Designing a nanobody against the toxin HigB-2

The target is the toxin HigB-2 from Pseudomonadota.

Target sequence: MKSLFVESIVFEKYRAQYLNDDEYRLFQADLMVNPKQGDVIQGTGGLRKIRVASKGKGKRGGSRVIYYYLDDKTRFYLLTIYSKNEVTDLTADHKKQLKAFLEVWKNEQT

Starting nanobody, numbered sequentially along the chain: QLQLVESGGGLVQAGGSMRLSCAASGTISPFNMGWHRQAPGKQRELVARIGEKDTYYDDSVKGRFTISRDNTKNTVYLQMNSLKVEDTAVYYCAAGLLGLDPLSHMVPWYWGQGTQVTVSS

This is the structural model for those sequences.
Amino acid sequence: MKSLFVESIVFEKYRAQYLNDDEYRLFQADLMVNPKQGDVIQGTGGLRKIRVASKGKGKRGGSRVIYYYLDDKTRFYLLTIYSKNEVTDLTADHKKQLKAFLEVWKNEQT
Amino acid sequence: QLQLVESGGGLVQAGGSMRLSCAASGTISPFNMGWHRQAPGKQRELVARIGEKDTYYDDSVKGRFTISRDNTKNTVYLQMNSLKVEDTAVYYCAAGLLGLDPLSHMVPWYWGQGTQVTVSS
Repeated sequence: MKSLFVESIVFEKYRAQYLNDDEYRLFQADLMVNPKQGDVIQGTGGLRKIRVASKGKGKRGGSRVIYYYLDDKTRFYLLTIYSKNEVTDLTADHKKQLKAFLEVWKNEQT
Repeated sequence: QLQLVESGGGLVQAGGSMRLSCAASGTISPFNMGWHRQAPGKQRELVARIGEKDTYYDDSVKGRFTISRDNTKNTVYLQMNSLKVEDTAVYYCAAGLLGLDPLSHMVPWYWGQGTQVTVSS
């Protein structure tokens, strides 16, 4: 029973700029209760986007996490995090590359 | 794990040319690929990036360096012409550059080990 949450290098490096440790714990608990609550992102092989509120950070409110839920093993892959002020919509190029990162990770899980 | 292995570095005189290669252990076609360099005492910087439809070059190398890729061989190249002493650095192949958009965070997801390029005057 390894990690329930696996962080990408990008997520690990930048998460604290968006969510402090307490906010992150609350986010993780919320995902465990309802793993599929994030909206499916078309064209990414099943990545989901979820909005995460940040109470102590006015302009950082409205963070978004891109993640994958590995249903058969109850495991989450947290790919990246950003604010609504940074990204309006994912481009086709974003989705193609995010899908590629997911496929590499999924192959390592088998 | 996508592994990237650079080759082709070495010593070259100013004004000379050199071609770097980066062999990947798997399919590179879905990734934006890049070359970065790090001179002693400086931060690693993006030199060139190649995506599906576009390329980017740092101003310091534009017109002198050409990035290219062969997706059937999973290989990326950097042709360096008119080399200058200030091009001396360790050159790193990188994969997973999302570009200059906010999601990029300017940190590639995969790095090679680097190859030394030394330009003597």

All structures and outcomes here are computed predictions that only experiments could confirm.

1. The starting nanobody, our first template, receives Asn32→Ala in CDR1 and Asp101→Arg, Val107→Asp and Trp109→Phe in CDR3. The modelled interface improves greatly. Binder position 101 trades a hydrogen bond with target His94 for one to the target's Ile81 backbone, plus packing on its Tyr14. Where Val107 lay against target Lys13 and Tyr14, aspartate hydrogen-bonds to that tyrosine and rests on target Val10. Phe109 keeps the tryptophan's contacts with target Ser8, Val10 and Phe101, though not Leu79, while Ala32 gives up hydrogen bonds to target Asp93 and Gln97. No single mutation can take the credit, and all four pass into the new template.

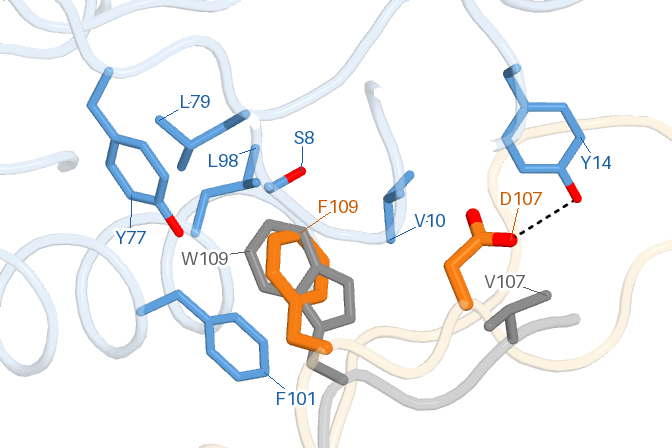
Trp109→Phe and Val107→Asp, with old side chains gray, new ones orange, and target residues including Val10, Tyr14 and Phe101 blue. Dashes in these pictures mark polar contacts in a single prediction; only those that persist from model to model count as bonds in the text.

2. With Pro30→Leu, Phe31→Thr, Gly99→Tyr and Phe109→Ser, the modelled interface deteriorates sharply. In the template, CDR1 residues Pro30 and Phe31 together cover target Lys96, Ala100 and Phe101. In CDR3, Phe109 also meets target Phe101, and Gly99 grazes target His94. The variant cannot be placed reliably on the target. Removing two rings from a hydrophobic patch is a plausible cause, but the four effects cannot be separated.

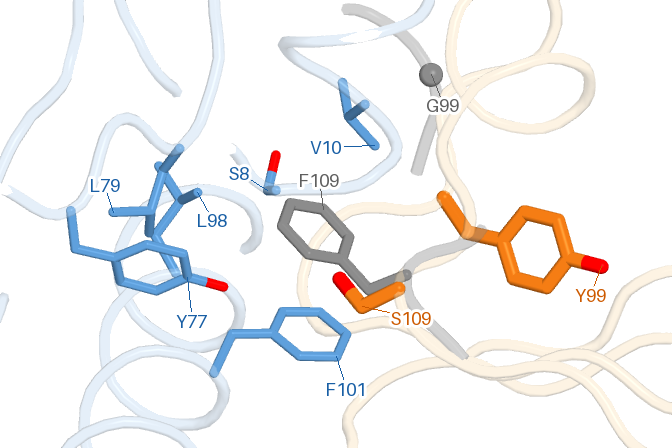
Phe109→Ser and Gly99→Tyr, overlaid on the template's pose near target Ser8, Val10 and Phe101.

3. Leu97→Tyr in CDR3 makes the modelled interface deteriorate. The leucine lies against target His94, Gln97 and Phe101. Tyrosine leaves the histidine, reaches target Val10 and Leu98, and hydrogen-bonds to target Thr80, while binder Leu100 picks up target Tyr82. These additions do not explain the result, and they show that a design can touch more of its target yet fare worse.

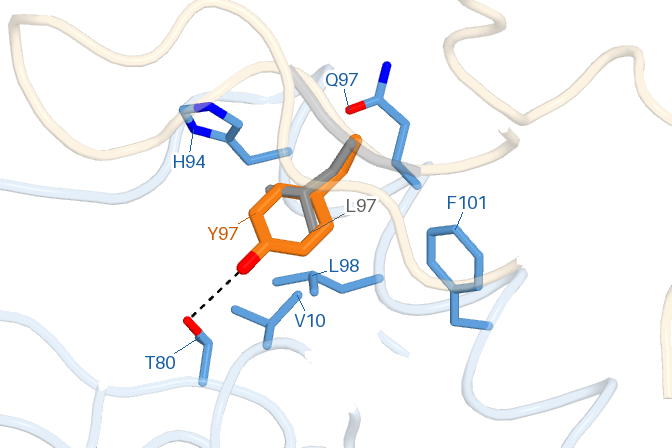
Leu97→Tyr among target Val10, Thr80, His94, Gln97, Leu98 and Phe101.

4. At the same position, Leu97→Ile improves the modelled interface. The side chain still meets target Gln97 and Phe101, but exchanges the target's His94 for its Leu98. Isoleucine is the same size as leucine and branches closer to the backbone, which may fit it better to the hydrophobic face of this helix without tyrosine's bulk. The variant becomes the template.

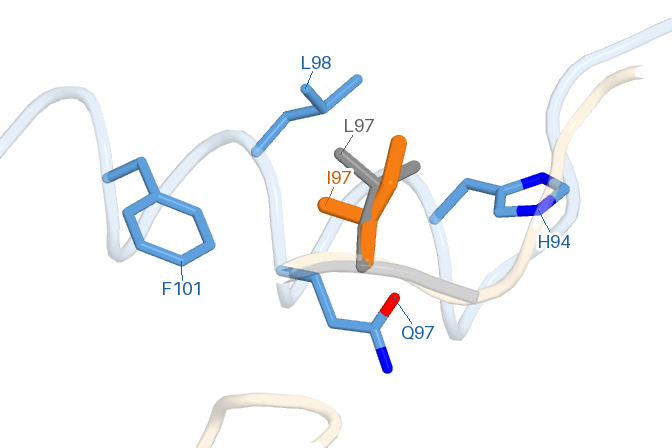
Leu97→Ile beside target His94, Gln97, Leu98 and Phe101.

5. The next variant carries Arg101→Ile in CDR3, and its modelled interface deteriorates markedly. Isoleucine still leans on target Tyr14, but its side chain cannot donate arginine's hydrogen bond to the backbone of target Ile81. A new backbone hydrogen bond between binder Gln1 and target Glu108 does not compensate. Packing alone seems insufficient here, and the template keeps its arginine.

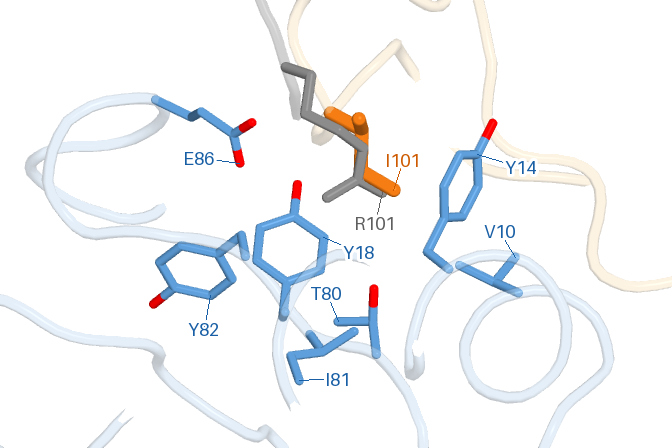
Arg101→Ile with target Tyr14, Tyr18, Ile81 and Glu86.

6. Phe109→Tyr in CDR3 leaves the modelled interface essentially unchanged. The ring stays against target Ser8, Val10 and Phe101, and the added hydroxyl bonds to the backbone of target Leu79. A hydroxyl must shed water to enter an interface, so the new bond may only repay that cost. Phenylalanine stays in the template.

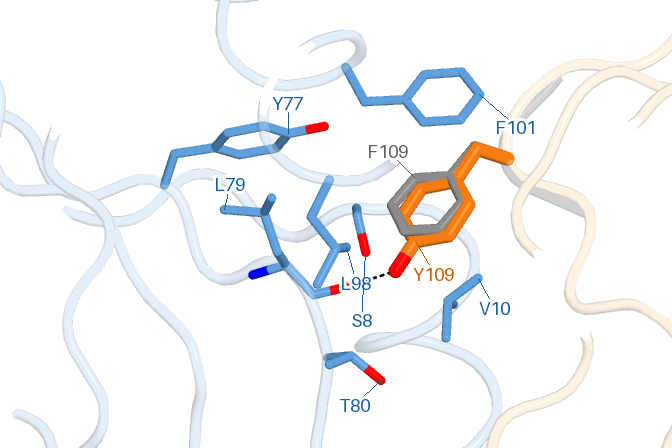
Phe109→Tyr near target Ser8, Val10, Leu79 and Phe101.

7. After Gly96→Tyr in CDR3, the modelled interface deteriorates severely. The glycine only brushes target Gln97 and Phe101, and the tyrosine variant yields no dependable binding geometry. A lightly contacting glycine need not mark an empty pocket: there may be no room for a side chain, or the loop may need glycine's backbone freedom.

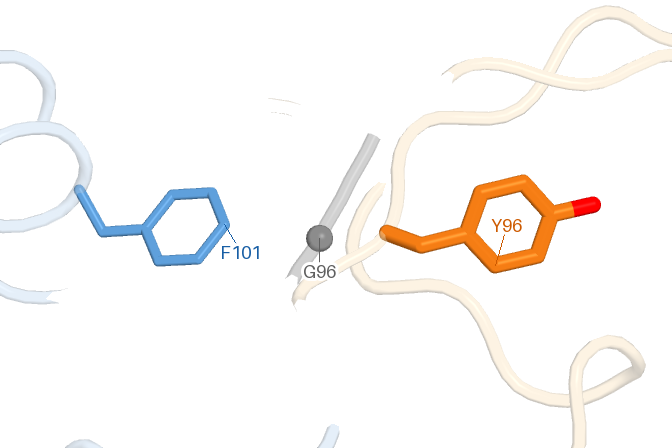
Gly96→Tyr next to target Phe101.

8. Phe31→Val in CDR1 brings a large deterioration of the modelled interface. The template's ring lies across Ala100 and Phe101 on a target helix, whereas with valine the nanobody's placement becomes uncertain. Both residues are hydrophobic, so the likely difference is the reach and broad, flat face of the ring.

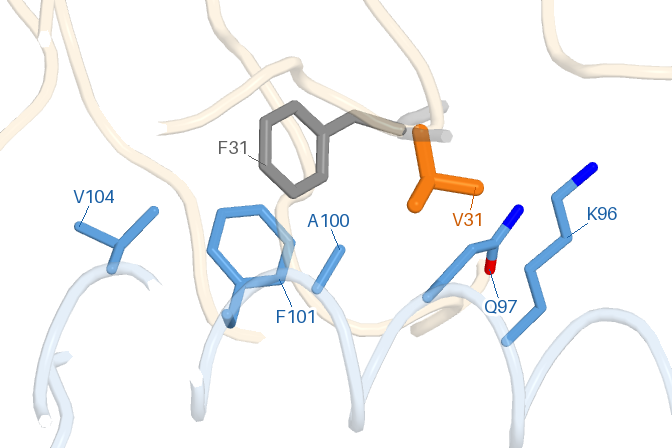
Phe31→Val, superposed on the template's pose by target Ala100, Phe101 and Val104.

9. Back in CDR3, Arg101→Tyr causes the modelled interface to deteriorate greatly. No trustworthy complex emerges to compare with arginine's packing on target Tyr14 and its bond to the target's Ile81 backbone. Tyrosine can also donate a hydrogen bond, but its rigid ring presumably cannot deliver the donor to the spot that a flexible arginine reaches.

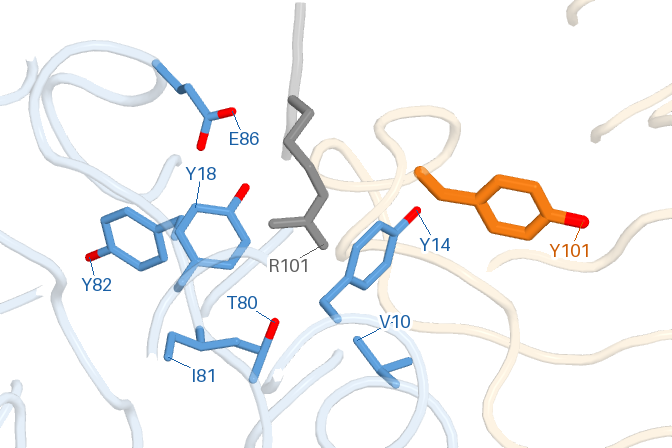
Arg101→Tyr, laid over the template's pose near target Tyr14, Tyr18 and Ile81.

10. This variant combines Ala32→His, Glu52→Ser, Gly99→Val and Asp107→Phe, and the modelled interface deteriorates steeply. In the template, Glu52 of CDR2 forms a salt bridge with target Lys96, although it also sits near the like charge of target Asp93. Binder Asp107 bonds to target Tyr14, while binder Ala32 and Gly99 skim target Gln97 and His94. The mutations remove two acids and enlarge two small residues, leaving no credible docked arrangement. Lost polar contacts or crowding could each contribute.

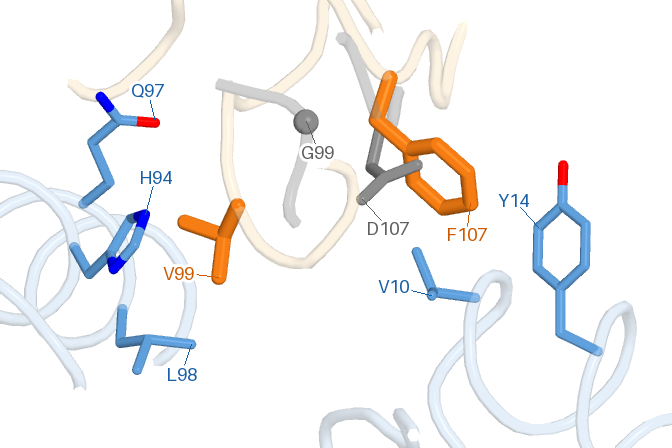
Asp107→Phe and Gly99→Val with target Val10, Tyr14, His94 and Gln97.

11. Asp107→Val alone restores a starting residue, and the modelled interface deteriorates heavily. Aspartate rests on target Val10 and accepts a hydrogen bond from target Tyr14, which valine's side chain cannot do, and the variant has no well-defined position on the target. Since valine did make contacts in the starting design, the preference for aspartate may depend on the surrounding loop as well as on that bond.

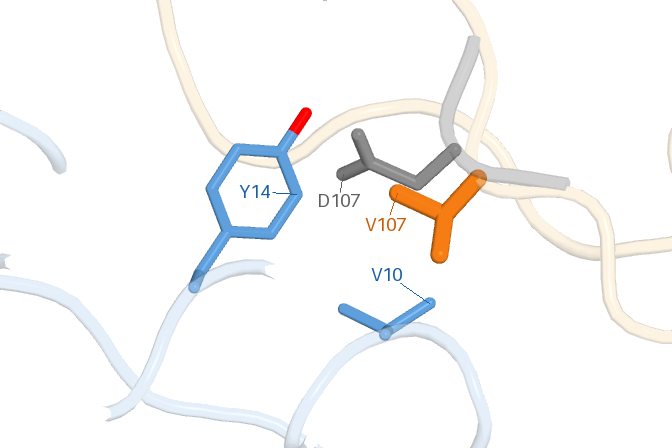
Asp107→Val beside target Val10 and Tyr14.

12. Ile97→Leu, Leu98→Pro, Pro102→Ser and Phe109→Tyr arrive together in CDR3. The modelled interface deteriorates by a wide margin. Proline, which lacks an amide hydrogen, loses the backbone hydrogen bonds between binder Leu98 and target His94 and Gln97. Binder Leu97 leaves target Gln97 and Leu98 for Val10, Tyr109 shifts from target Val10 to Ile9 and Trp105, and Ser102 keeps the contact with target Glu86. The binder's Phe31, Leu100 and Tyr110 also lose some packing. This suggests a broad rearrangement, though it cannot be pinned on the proline alone.

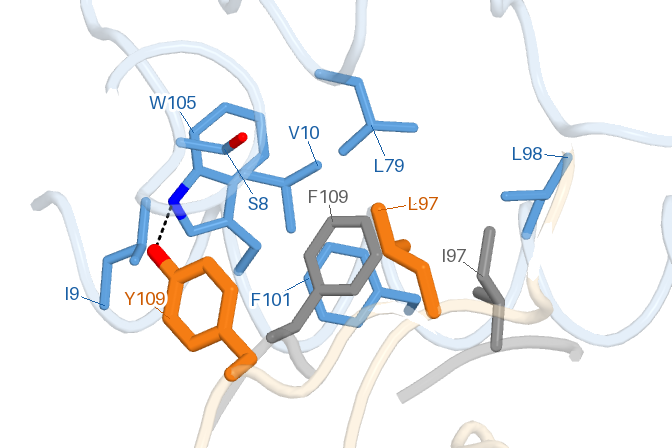
Phe109→Tyr and Ile97→Leu among target Ile9, Val10, Phe101 and Trp105.

13. When Arg101→Asp brings back another starting residue, the modelled interface deteriorates. The short acid loses both the packing on target Tyr14 and the bond to the target's Ile81 backbone, and merely grazes target Val87. This supports a role for arginine's length and hydrogen-bond donors. The contacts do not reveal why aspartate costs less than isoleucine or tyrosine.

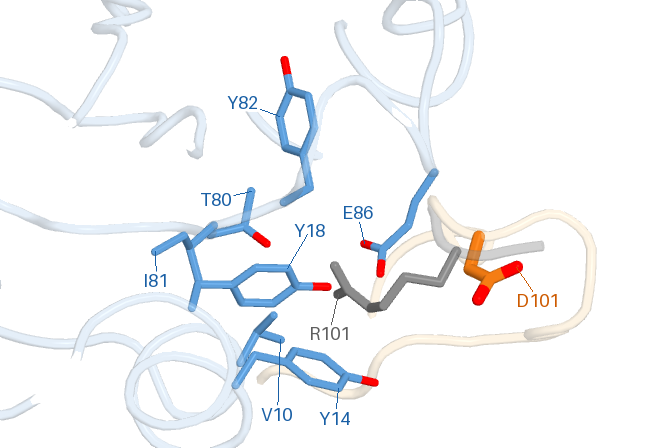
Arg101→Asp near target Tyr14, Ile81, Tyr82 and Glu86.

14. With Gly96→Asp, the modelled interface deteriorates drastically. Glycine's faint contact with target Gln97 and Phe101 gives way to a complex too uncertain to interpret. A charge beside the target's phenyl ring may be unfavorable, but neutral tyrosine also fares badly here, so limited space or backbone geometry is the simpler inference.

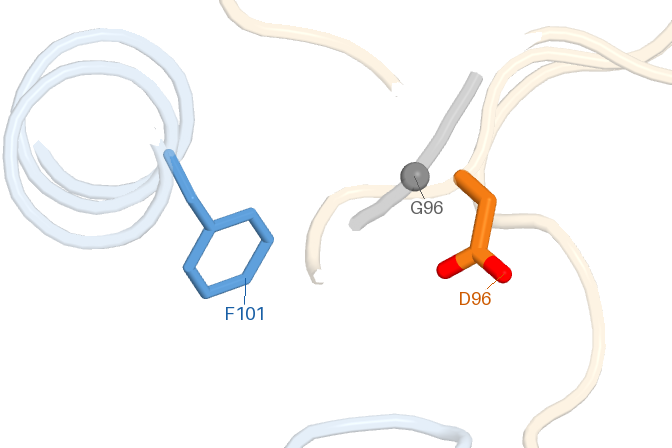
Gly96→Asp alongside target Phe101.

15. Pro108→Lys in CDR3 produces a major deterioration in the modelled interface. Proline makes only glancing contact with target Ile9 and Val10, whereas lysine brings a positive charge close to target Lys13. Binder Asp107 also comes off target Val10, and new contacts with target Val104 and Glu108 do not make up the difference. Charge repulsion and the loss of proline's rigidity are both plausible causes.

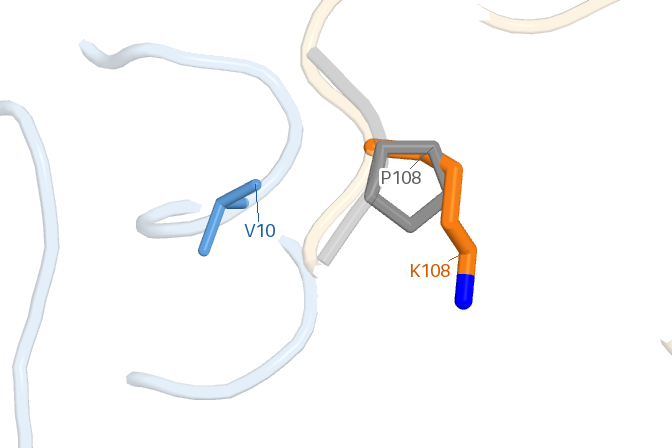
Pro108→Lys next to target Val10.

16. Under Phe31→Ile, Leu100→Ser, Phe109→Tyr and Tyr110→His, the modelled interface deteriorates strongly, and no reliable binding mode remains. In the template, Leu100 nestles against target Thr80, Leu90 and His94, while the binder's Phe31, Phe109 and Tyr110 all meet target Phe101. Phe109→Tyr is neutral alone, so suspicion falls on the other three mutations, each of which reduces hydrophobic surface.

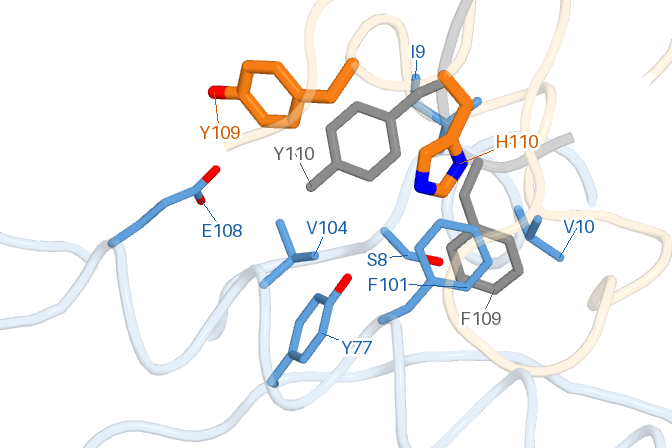
Phe109→Tyr and Tyr110→His, overlaid on the template's pose near target Val10, Phe101, Val104 and Glu108.

17. With Pro30→Thr in CDR1, the modelled interface improves. Proline rests on target Ala100, while threonine lies against target Lys96 and makes a backbone hydrogen bond with target Gln97. Replacing proline frees an amide hydrogen and relaxes the chain, which probably lets the loop engage the polar residues of this helix. The mutation joins the template.

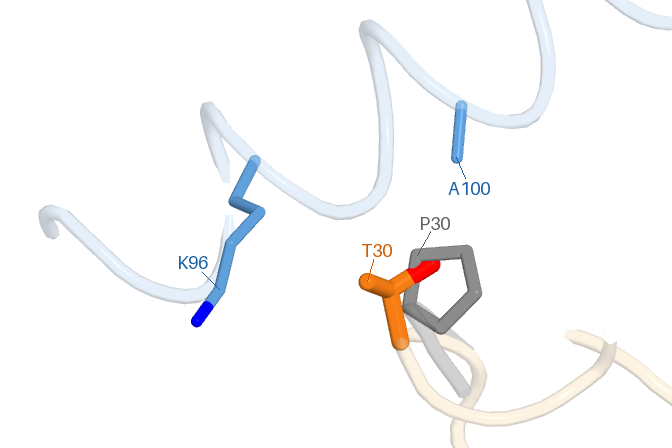
Pro30→Thr beside target Lys96 and Ala100.

18. One residue along, Phe31→Trp leaves the modelled interface about level. The larger ring keeps target Phe101 and exchanges the target's Ala100 for its Val104, while binder Tyr110 loses a hydrogen bond to target Glu108. The position appears to accept another aromatic residue without rewarding the extra size, so phenylalanine is retained.

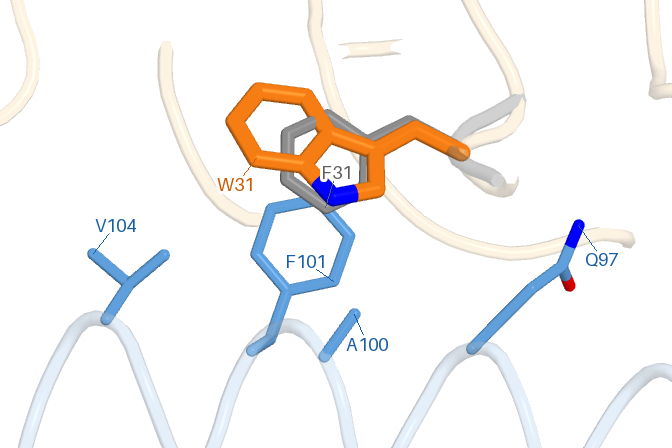
Phe31→Trp with target Gln97, Ala100, Phe101 and Val104.

The best design overall is variant 17, which carries Pro30→Thr, Asn32→Ala, Leu97→Ile, Asp101→Arg, Val107→Asp and Trp109→Phe. Its modelled interface is greatly improved over the start and is predicted with confidence.

Final sequence: QLQLVESGGGLVQAGGSMRLSCAASGTISTFAMGWHRQAPGKQRELVARIGEKDTYYDDSVKGRFTISRDNTKNTVYLQMNSLKVEDTAVYYCAAGILGLRPLSHMDPFYWGQGTQVTVSS

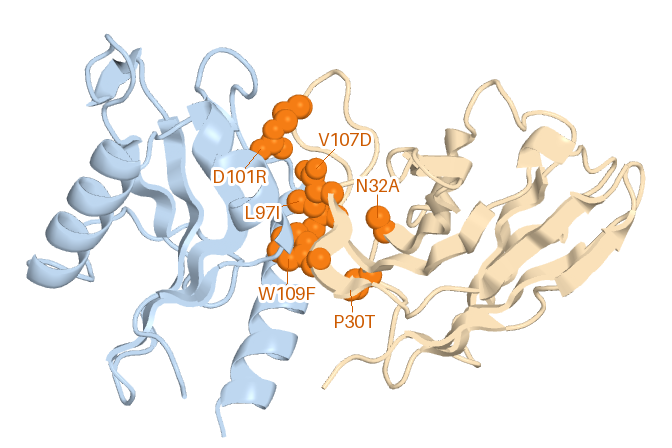
The whole final complex, with the target pale blue, the binder pale orange and the side chains that differ from the start as orange spheres.

The predictions favor a binder that surrounds target Phe101 with hydrophobic side chains. That means an aromatic ring at binder position 31, isoleucine over leucine or tyrosine at 97, and phenylalanine or tyrosine at 109. Binder Tyr110 joins this cluster, and binder Leu100 covers target Thr80, Leu90 and His94, although neither is tested alone.

Around this core, the predictions favor well-placed polar groups. Arginine at binder position 101 lies on target Tyr14 and, in the final model, bonds to the target's Tyr18 and Ile81 backbone. Aspartate is strongly preferred to valine at binder position 107, even though its bond to target Tyr14 is absent from the final model. Threonine is preferred to proline at 30, and backbone hydrogen bonds tie binder residues 30, 98 and 99 to the target helix bearing His94 and Gln97. Binder Glu52 pairs with target Lys96, but its separate contribution is unknown.

The changes to avoid, on these predictions, are replacing the binder's Gly96 or Arg101, shrinking its Phe31 to a small aliphatic residue, and putting lysine in place of its Pro108, near target Lys13. Extra bulk or an extra hydrogen bond does not by itself improve the modelled interface.